# Nanobody mutations against an ACB domain-containing protein

Target, an ACB domain-containing protein from Eumetazoa: MEEEFKSAVDKINNLASKPSNEDLLEIYGLYKQATVGDCNTDRPGFFDQKNRAKWDSWNSKKGMSTEEAKQAYIKKANSL

Starting nanobody (both chains numbered sequentially): EVQLVESGGGLVQAGGSLRLSCVASGIPLITHSLAWYRQPPGNERDWVATIDDDDTDYADSVKGRFTVSRDNAKNTLYLQMNSLEPEDTATYYCWDRDLNIWGQGTLVTVSS

Predicted starting complex, target first:
Amino acid sequence: MEEEFKSAVDKINNLASKPSNEDLLEIYGLYKQATVGDCNTDRPGFFDQKNRAKWDSWNSKKGMSTEEAKQAYIKKANSL
Amino acid sequence: EVQLVESGGGLVQAGGSLRLSCVASGIPLITHSLAWYRQPPGNERDWVATIDDDDTDYADSVKGRFTVSRDNAKNTLYLQMNSLEPEDTATYYCWDRDLNIWGQGTLVTVSS
Repeated sequence: MEEEFKSAVDKINNLASKPSNEDLLEIYGLYKQATVGDCNTDRPGFFDQKNRAKWDSWNSKKGMSTEEAKQAYIKKANSL
Repeated sequence: EVQLVESGGGLVQAGGSLRLSCVASGIPLITHSLAWYRQPPGNERDWVATIDDDDTDYADSVKGRFTVSRDNAKNTLYLQMNSLEPEDTATYYCWDRDLNIWGQGTLVTVSS
């Protein structure tokens, strides 16, 4: 599991073409849930729309276990 | 483990150039906002430059002289520093905003 997760992170950094913004946000949210756990910060301010979207993706994963988040990350990374 | 490691610092003459590297381990750089900061001797840590996706931003004191960039295949952030001045002497740190982690720094000394 941990080795597969590390390989998936490396895969994302070495993709031949840039994924869509939607896919990048999903990958970001799963990464944060897998490495930090449940979202524990305040939502960024209205004028910081890019960081609000990243936060929303992370916050939407709240309740997912670290193991579940790593598995979902691996699956998503492999689909790209 | 997740970490940032800076390198490339050293002693350089005023007017010279230097390129700093920051190697990220276990971090998907493509989704993260990253920055360079510097701490002059006896002073607080100052923001230098930010890269977020393809967007870059610079402190006024370095605009036109410094360029931040990244190489996703090498998982490395760069700071190209040209036309260096003695006032640029500092320890330079890379920072990941999304994880709030810092590297250990690399010292740049600019002699006149």

The structures and binding effects described here are model predictions, and experiments might show something different.

## G26E

G26E, in CDR1, was predicted to boost binding. Glutamate kept the backbone hydrogen bond from Gly26 to target Tyr31 and added packing against target Lys6. Giving this position a side chain probably extended the interface, and the mutant became the parent sequence.

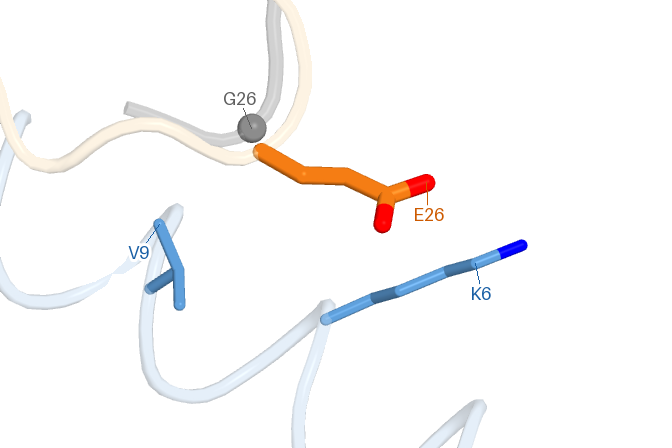
G26E beside target Lys6 and Val9, with the old side chain in gray, the new one in orange and target residues in blue. Each close-up shows one of several predicted models, with close polar atoms joined by dashes; some don't hold up in repeat predictions, and the text doesn't count them.

## R97T

The modelled interaction got weaker with R97T in CDR3, and the parent sequence was retained. Arg97 had hydrogen-bonded to target Asn51, whereas threonine made no lasting contact, perhaps because it was too short to reach.

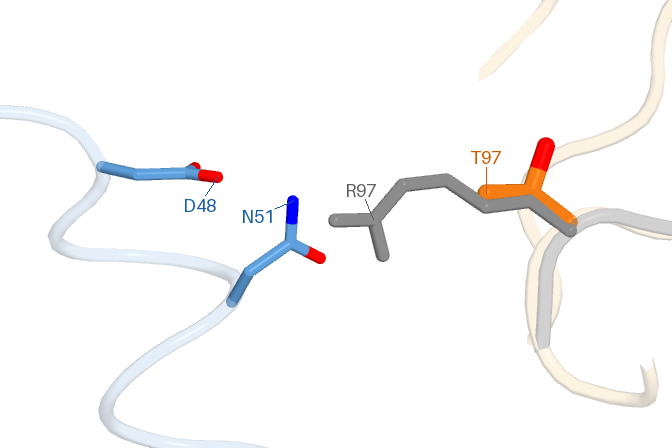
R97T with target Asp48 and Asn51.

## P28Q

P28Q, in CDR1, scored far above the parent sequence and replaced it. Proline had rested on target Val9 and Tyr31. Glutamine packed among target Ile12, Ile27, Tyr31 and Tyr73 and hydrogen-bonded to Tyr73, while binder Ile30 gained a backbone hydrogen bond to target Asn13. The longer side chain appeared to fill a largely hydrophobic pocket and supply a polar partner for its tyrosine.

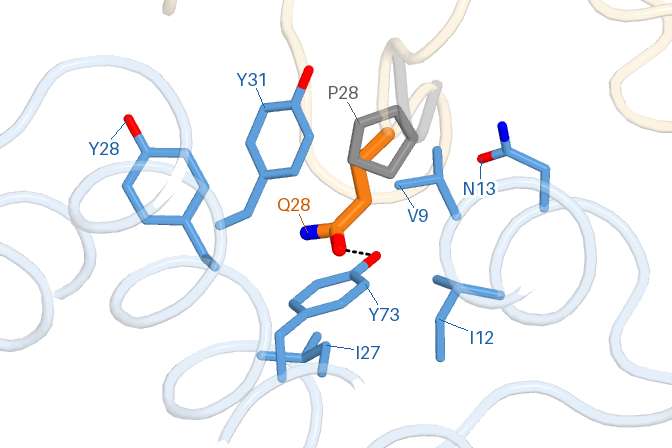
P28Q among target residues including Ile12, Ile27, Tyr31 and Tyr73.

## Q28Y

Q28Y was expected to reduce affinity sharply, so Gln28 stayed. No reliable binding arrangement emerged for the mutant, leaving its contacts unknown. A rigid aromatic ring may have been too bulky for the pocket that held glutamine.

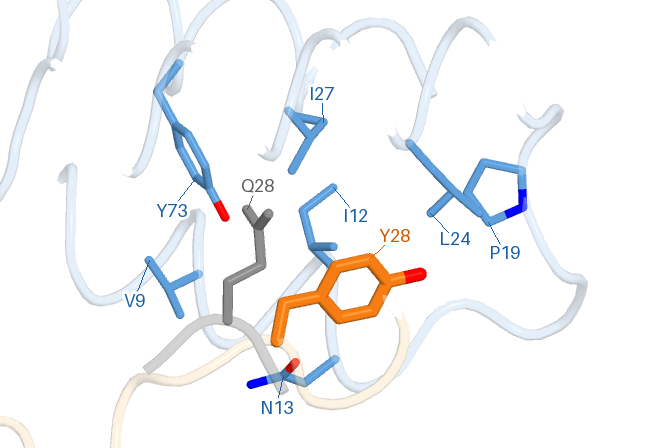
Q28Y with target residues including Ile12, Leu24, Ile27 and Tyr73.

## L29V

L29V, in CDR1, left predicted binding essentially unchanged and was not adopted. Like leucine, valine packed against target Asn13 and hydrogen-bonded to it through the backbone. Neighbouring binder Ile30 lost its packing on target Leu24 at no evident cost.

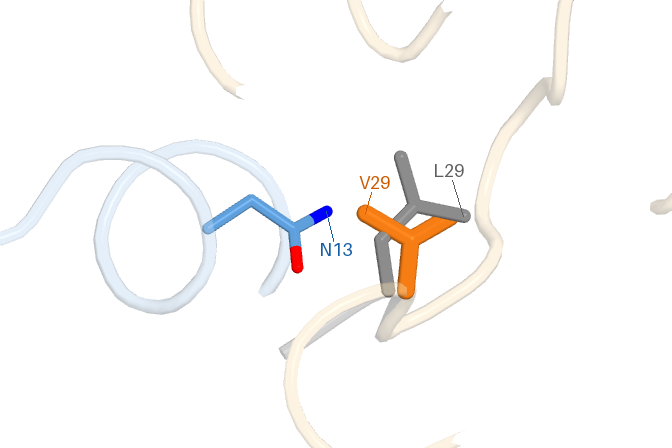
L29V beside target Asn13.

## L29G

With L29G, the modelled interaction became much weaker, and Leu29 was kept. The mutant could not be placed on the target with confidence. Glycine had no side chain to pack against target Asn13, and its flexibility may have loosened a loop that bound extensively through its backbone.

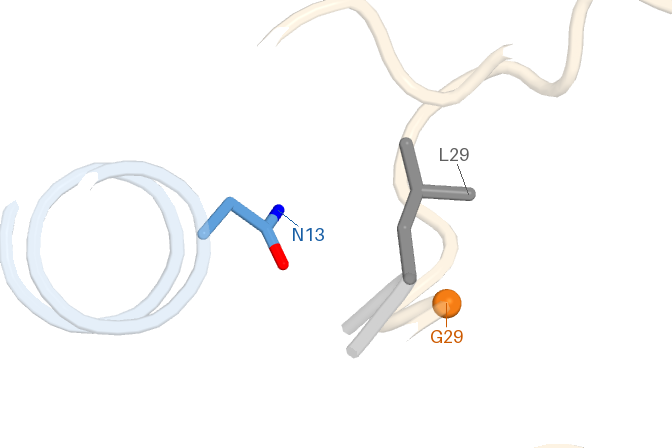
L29G beside target Asn13.

## S33E

S33E, in CDR1, scored about level with the parent sequence and was not carried forward. Serine and glutamate both only grazed target Lys54, so the added negative charge yielded no salt bridge.

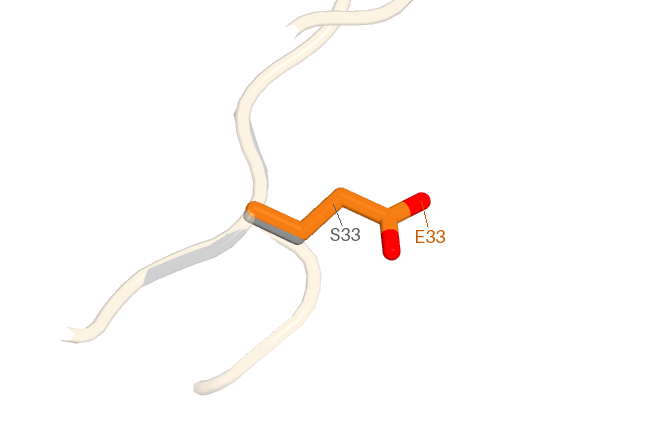
S33E, with no target residue near enough to be drawn.

## L99V

L99V, in CDR3, was predicted to diminish binding greatly and was discarded. Leucine had packed against target Tyr31 and Lys32, which the shorter valine only brushed. Binder Gln28 lost its packing on target Ile27, and binder Asp53 switched its salt bridge from target Lys18 to Lys50. New links from binder Glu26 to target Lys6 and from the Gln28 backbone to target Tyr31 apparently could not offset the lost packing.

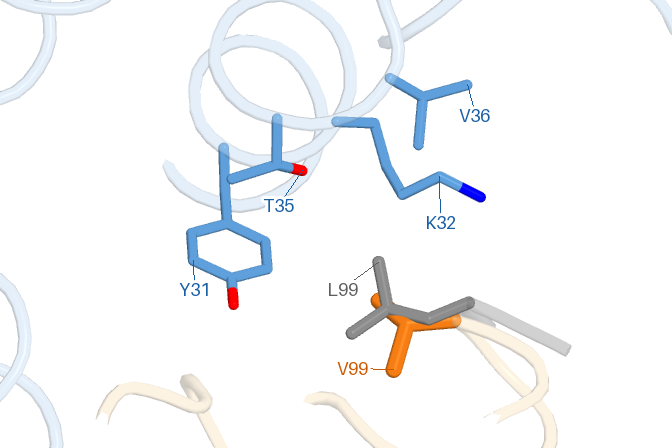
L99V with target Tyr31, Lys32, Thr35 and Val36.

## L29I

The L29I mutant scored far below the parent sequence, which was retained. Isoleucine preserved the backbone hydrogen bond to target Asn13 but lost the packing against it, while binder Glu26 gained a salt bridge to target Lys6. These changes did not readily explain so large a drop, and branching near the backbone could not account for it alone, since valine had been tolerated.

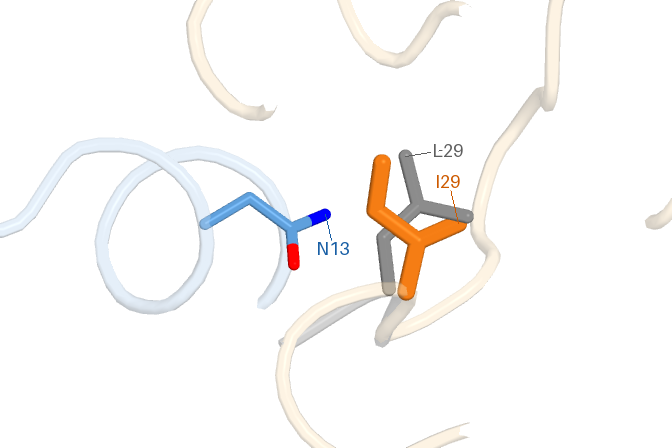
L29I beside target Asn13.

## L99G

A large reduction in affinity was expected for L99G, and Leu99 remained. Glycine lost contact with target Tyr31 and scarcely reached Lys32. As with valine, the result suggested that this position needed enough nonpolar bulk to cover the tyrosine ring and the lysine's hydrocarbon chain.

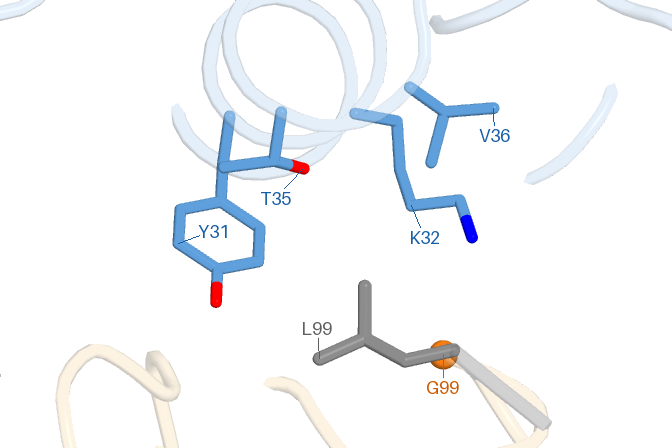
L99G with target Tyr31, Lys32, Thr35 and Val36.

## D98P

D98P, in CDR3, made the modelled interaction much weaker and was rejected. Proline retained the packing on target Tyr28 and the backbone hydrogen bond to target Lys32, but lost aspartate's hydrogen bond to Tyr28 and salt bridge to target Lys54. Binder Asp52 picked up Lys54, and binder Asp53 moved from target Lys18 to Lys50. Neither shift seemed to make up for the missing carboxylate.

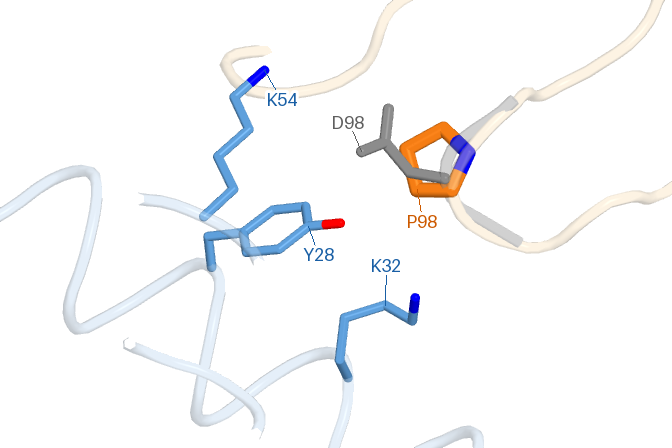
D98P with target Tyr28, Lys32 and Lys54.

## L99I

L99I was predicted to diminish binding, leaving the parent sequence in place. Isoleucine still packed against target Lys32 but no longer against Tyr31, and binder Arg97 lost its salt bridge to target Asp48. Keeping part of the packing may explain why it fared better than valine or glycine, although leucine's shape appeared to fit best.

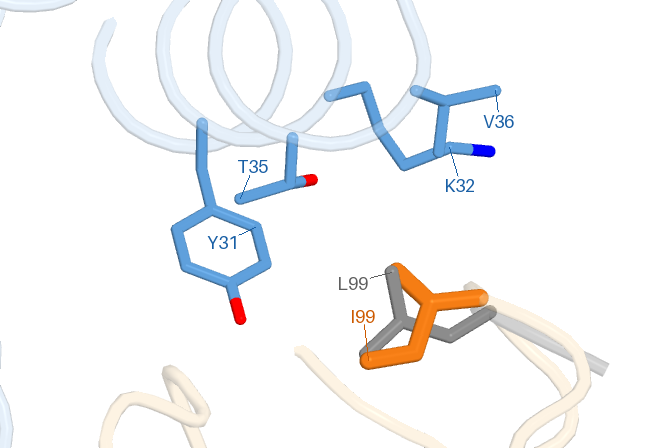
L99I with target Tyr31, Lys32, Thr35 and Val36.

## E26D

Predicted affinity was about the same with E26D, and Glu26 was kept. Aspartate preserved the packing on target Lys6 and the backbone hydrogen bond to target Tyr31. It also formed a salt bridge with Lys6 and avoided glutamate's close approach to the like-charged target Glu2, but these seemingly favorable changes brought no net gain.

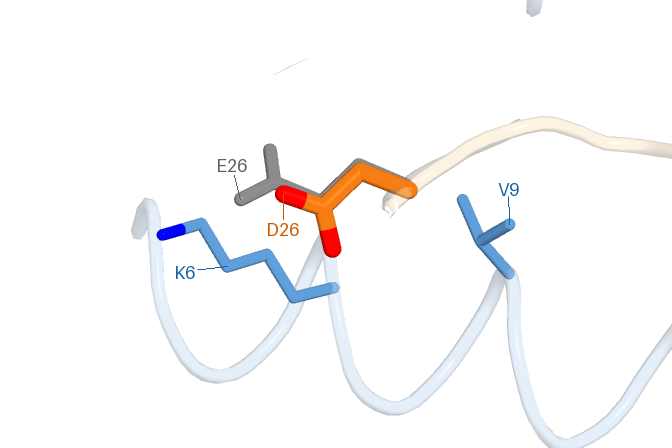
E26D beside target Lys6 and Val9.

## R97H

R97H scored on a par with the parent sequence and was not taken up. Histidine gave up arginine's salt bridge to target Asp48 and only lightly touched target Asn51. The bridge therefore seemed dispensable, and the contacts did not clearly explain why histidine was tolerated when threonine, tested in an earlier parent sequence, was not.

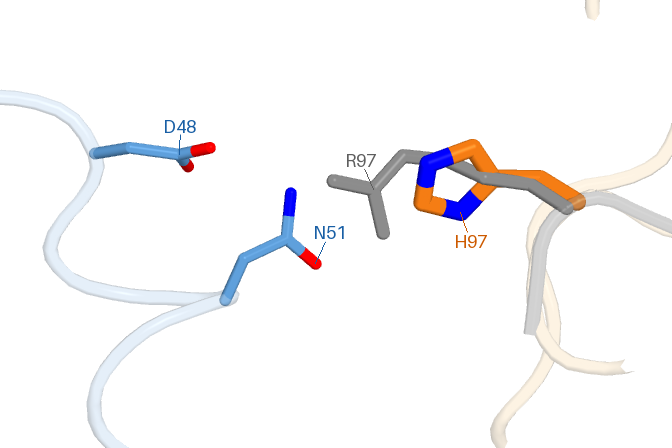
R97H with target Asp48 and Asn51.

## Q28M

Q28M was expected to reduce affinity, so glutamine was retained. Methionine packed against the same pocket residues and also target Tyr28, but lacked the hydrogen bond to target Tyr73. Binder Thr31 lost its own packing on that Tyr28. Hydrophobic filling alone apparently could not match glutamine's polar tip.

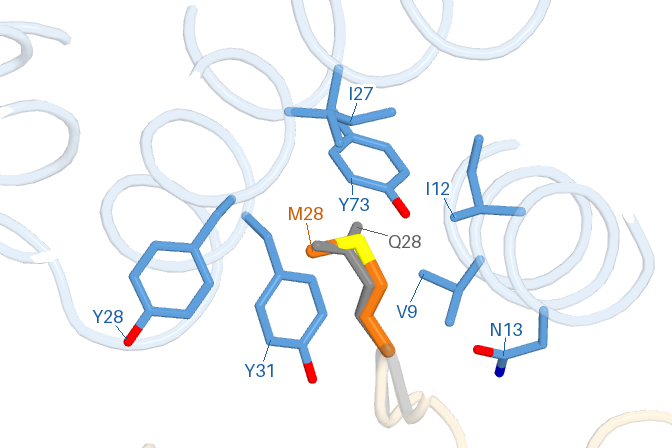
Q28M among target residues including Ile12, Ile27, Tyr28, Tyr31 and Tyr73.

## I30Y

The modelled interaction weakened greatly with I30Y in CDR1, and the mutation was dropped. Tyrosine kept isoleucine's contact with target Leu24 and also reached target Ile12, Lys18 and Pro19, but the backbone hydrogen bond to target Asn13 disappeared. Binder Asp53 traded target Lys18 for Lys50, and binder Arg97 lost its bridge to target Asp48. The large ring may have gained its contacts by displacing the loop.

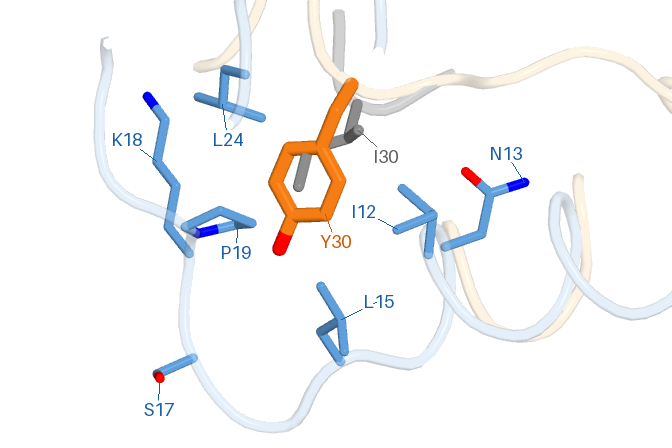
I30Y with target residues including Ile12, Asn13, Lys18, Pro19 and Leu24.

## D98E

D98E scored below the parent sequence and was not kept. Glutamate reproduced aspartate's contacts with target Tyr28, Lys32 and Lys54, although binder Arg97 lost its bridge to target Asp48. Because R97H had shed that bridge without penalty, the contacts offered little explanation. The longer side chain may have fitted the same partners less comfortably.

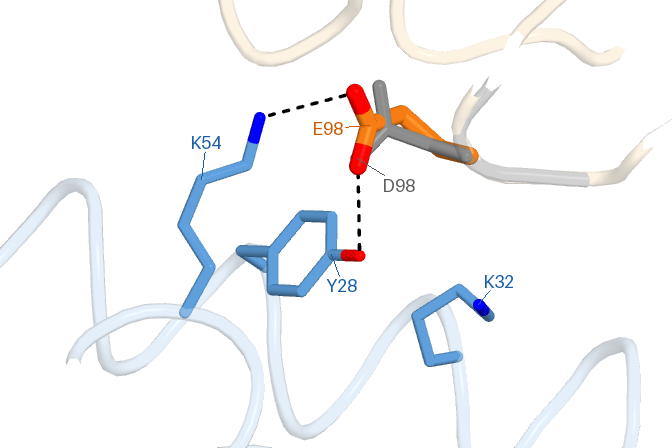
D98E with target Tyr28, Lys32 and Lys54.

## Final design and target preferences

The best design combined G26E and P28Q. It scored far above the starting nanobody, and its interface was predicted with confidence.

Final sequence: EVQLVESGGGLVQAGGSLRLSCVASEIQLITHSLAWYRQPPGNERDWVATIDDDDTDYADSVKGRFTVSRDNAKNTLYLQMNSLEPEDTATYYCWDRDLNIWGQGTLVTVSS

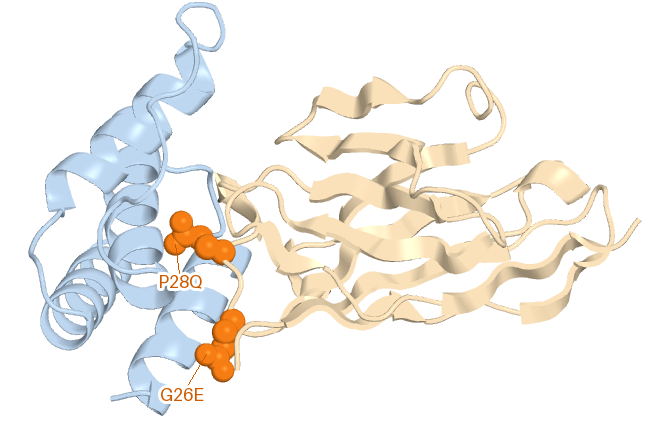
The final complex, with the target in pale blue, the binder in pale orange and side chains that differ from the start as orange spheres.

In CDR1, the predictions favored glutamine at binder position 28, filling the pocket of target Ile12, Ile27, Tyr31 and Tyr73 while hydrogen-bonding to Tyr73. They also favored an acidic residue at 26 beside target Lys6, leucine or valine at 29, and isoleucine at 30 against target Leu24, with the loop's backbone hydrogen-bonded to target Asn13.

In CDR3, they favored the short carboxylate of binder Asp98, engaging target Tyr28 and Lys54, and the nonpolar Leu99, covering target Tyr31 and Lys32. Binder position 97 accepted arginine or histidine, and 33 accepted serine or glutamate.

The largest predicted losses came from tyrosine at binder position 28 or 30, glycine or isoleucine at 29, proline at 98, and valine or glycine at 99. Methionine at 28, threonine at 97, glutamate at 98 and isoleucine at 99 were also disfavored. Overall, the predictions favored close side-chain fit and preserved hydrogen bonds over extra bulk or additional salt bridges.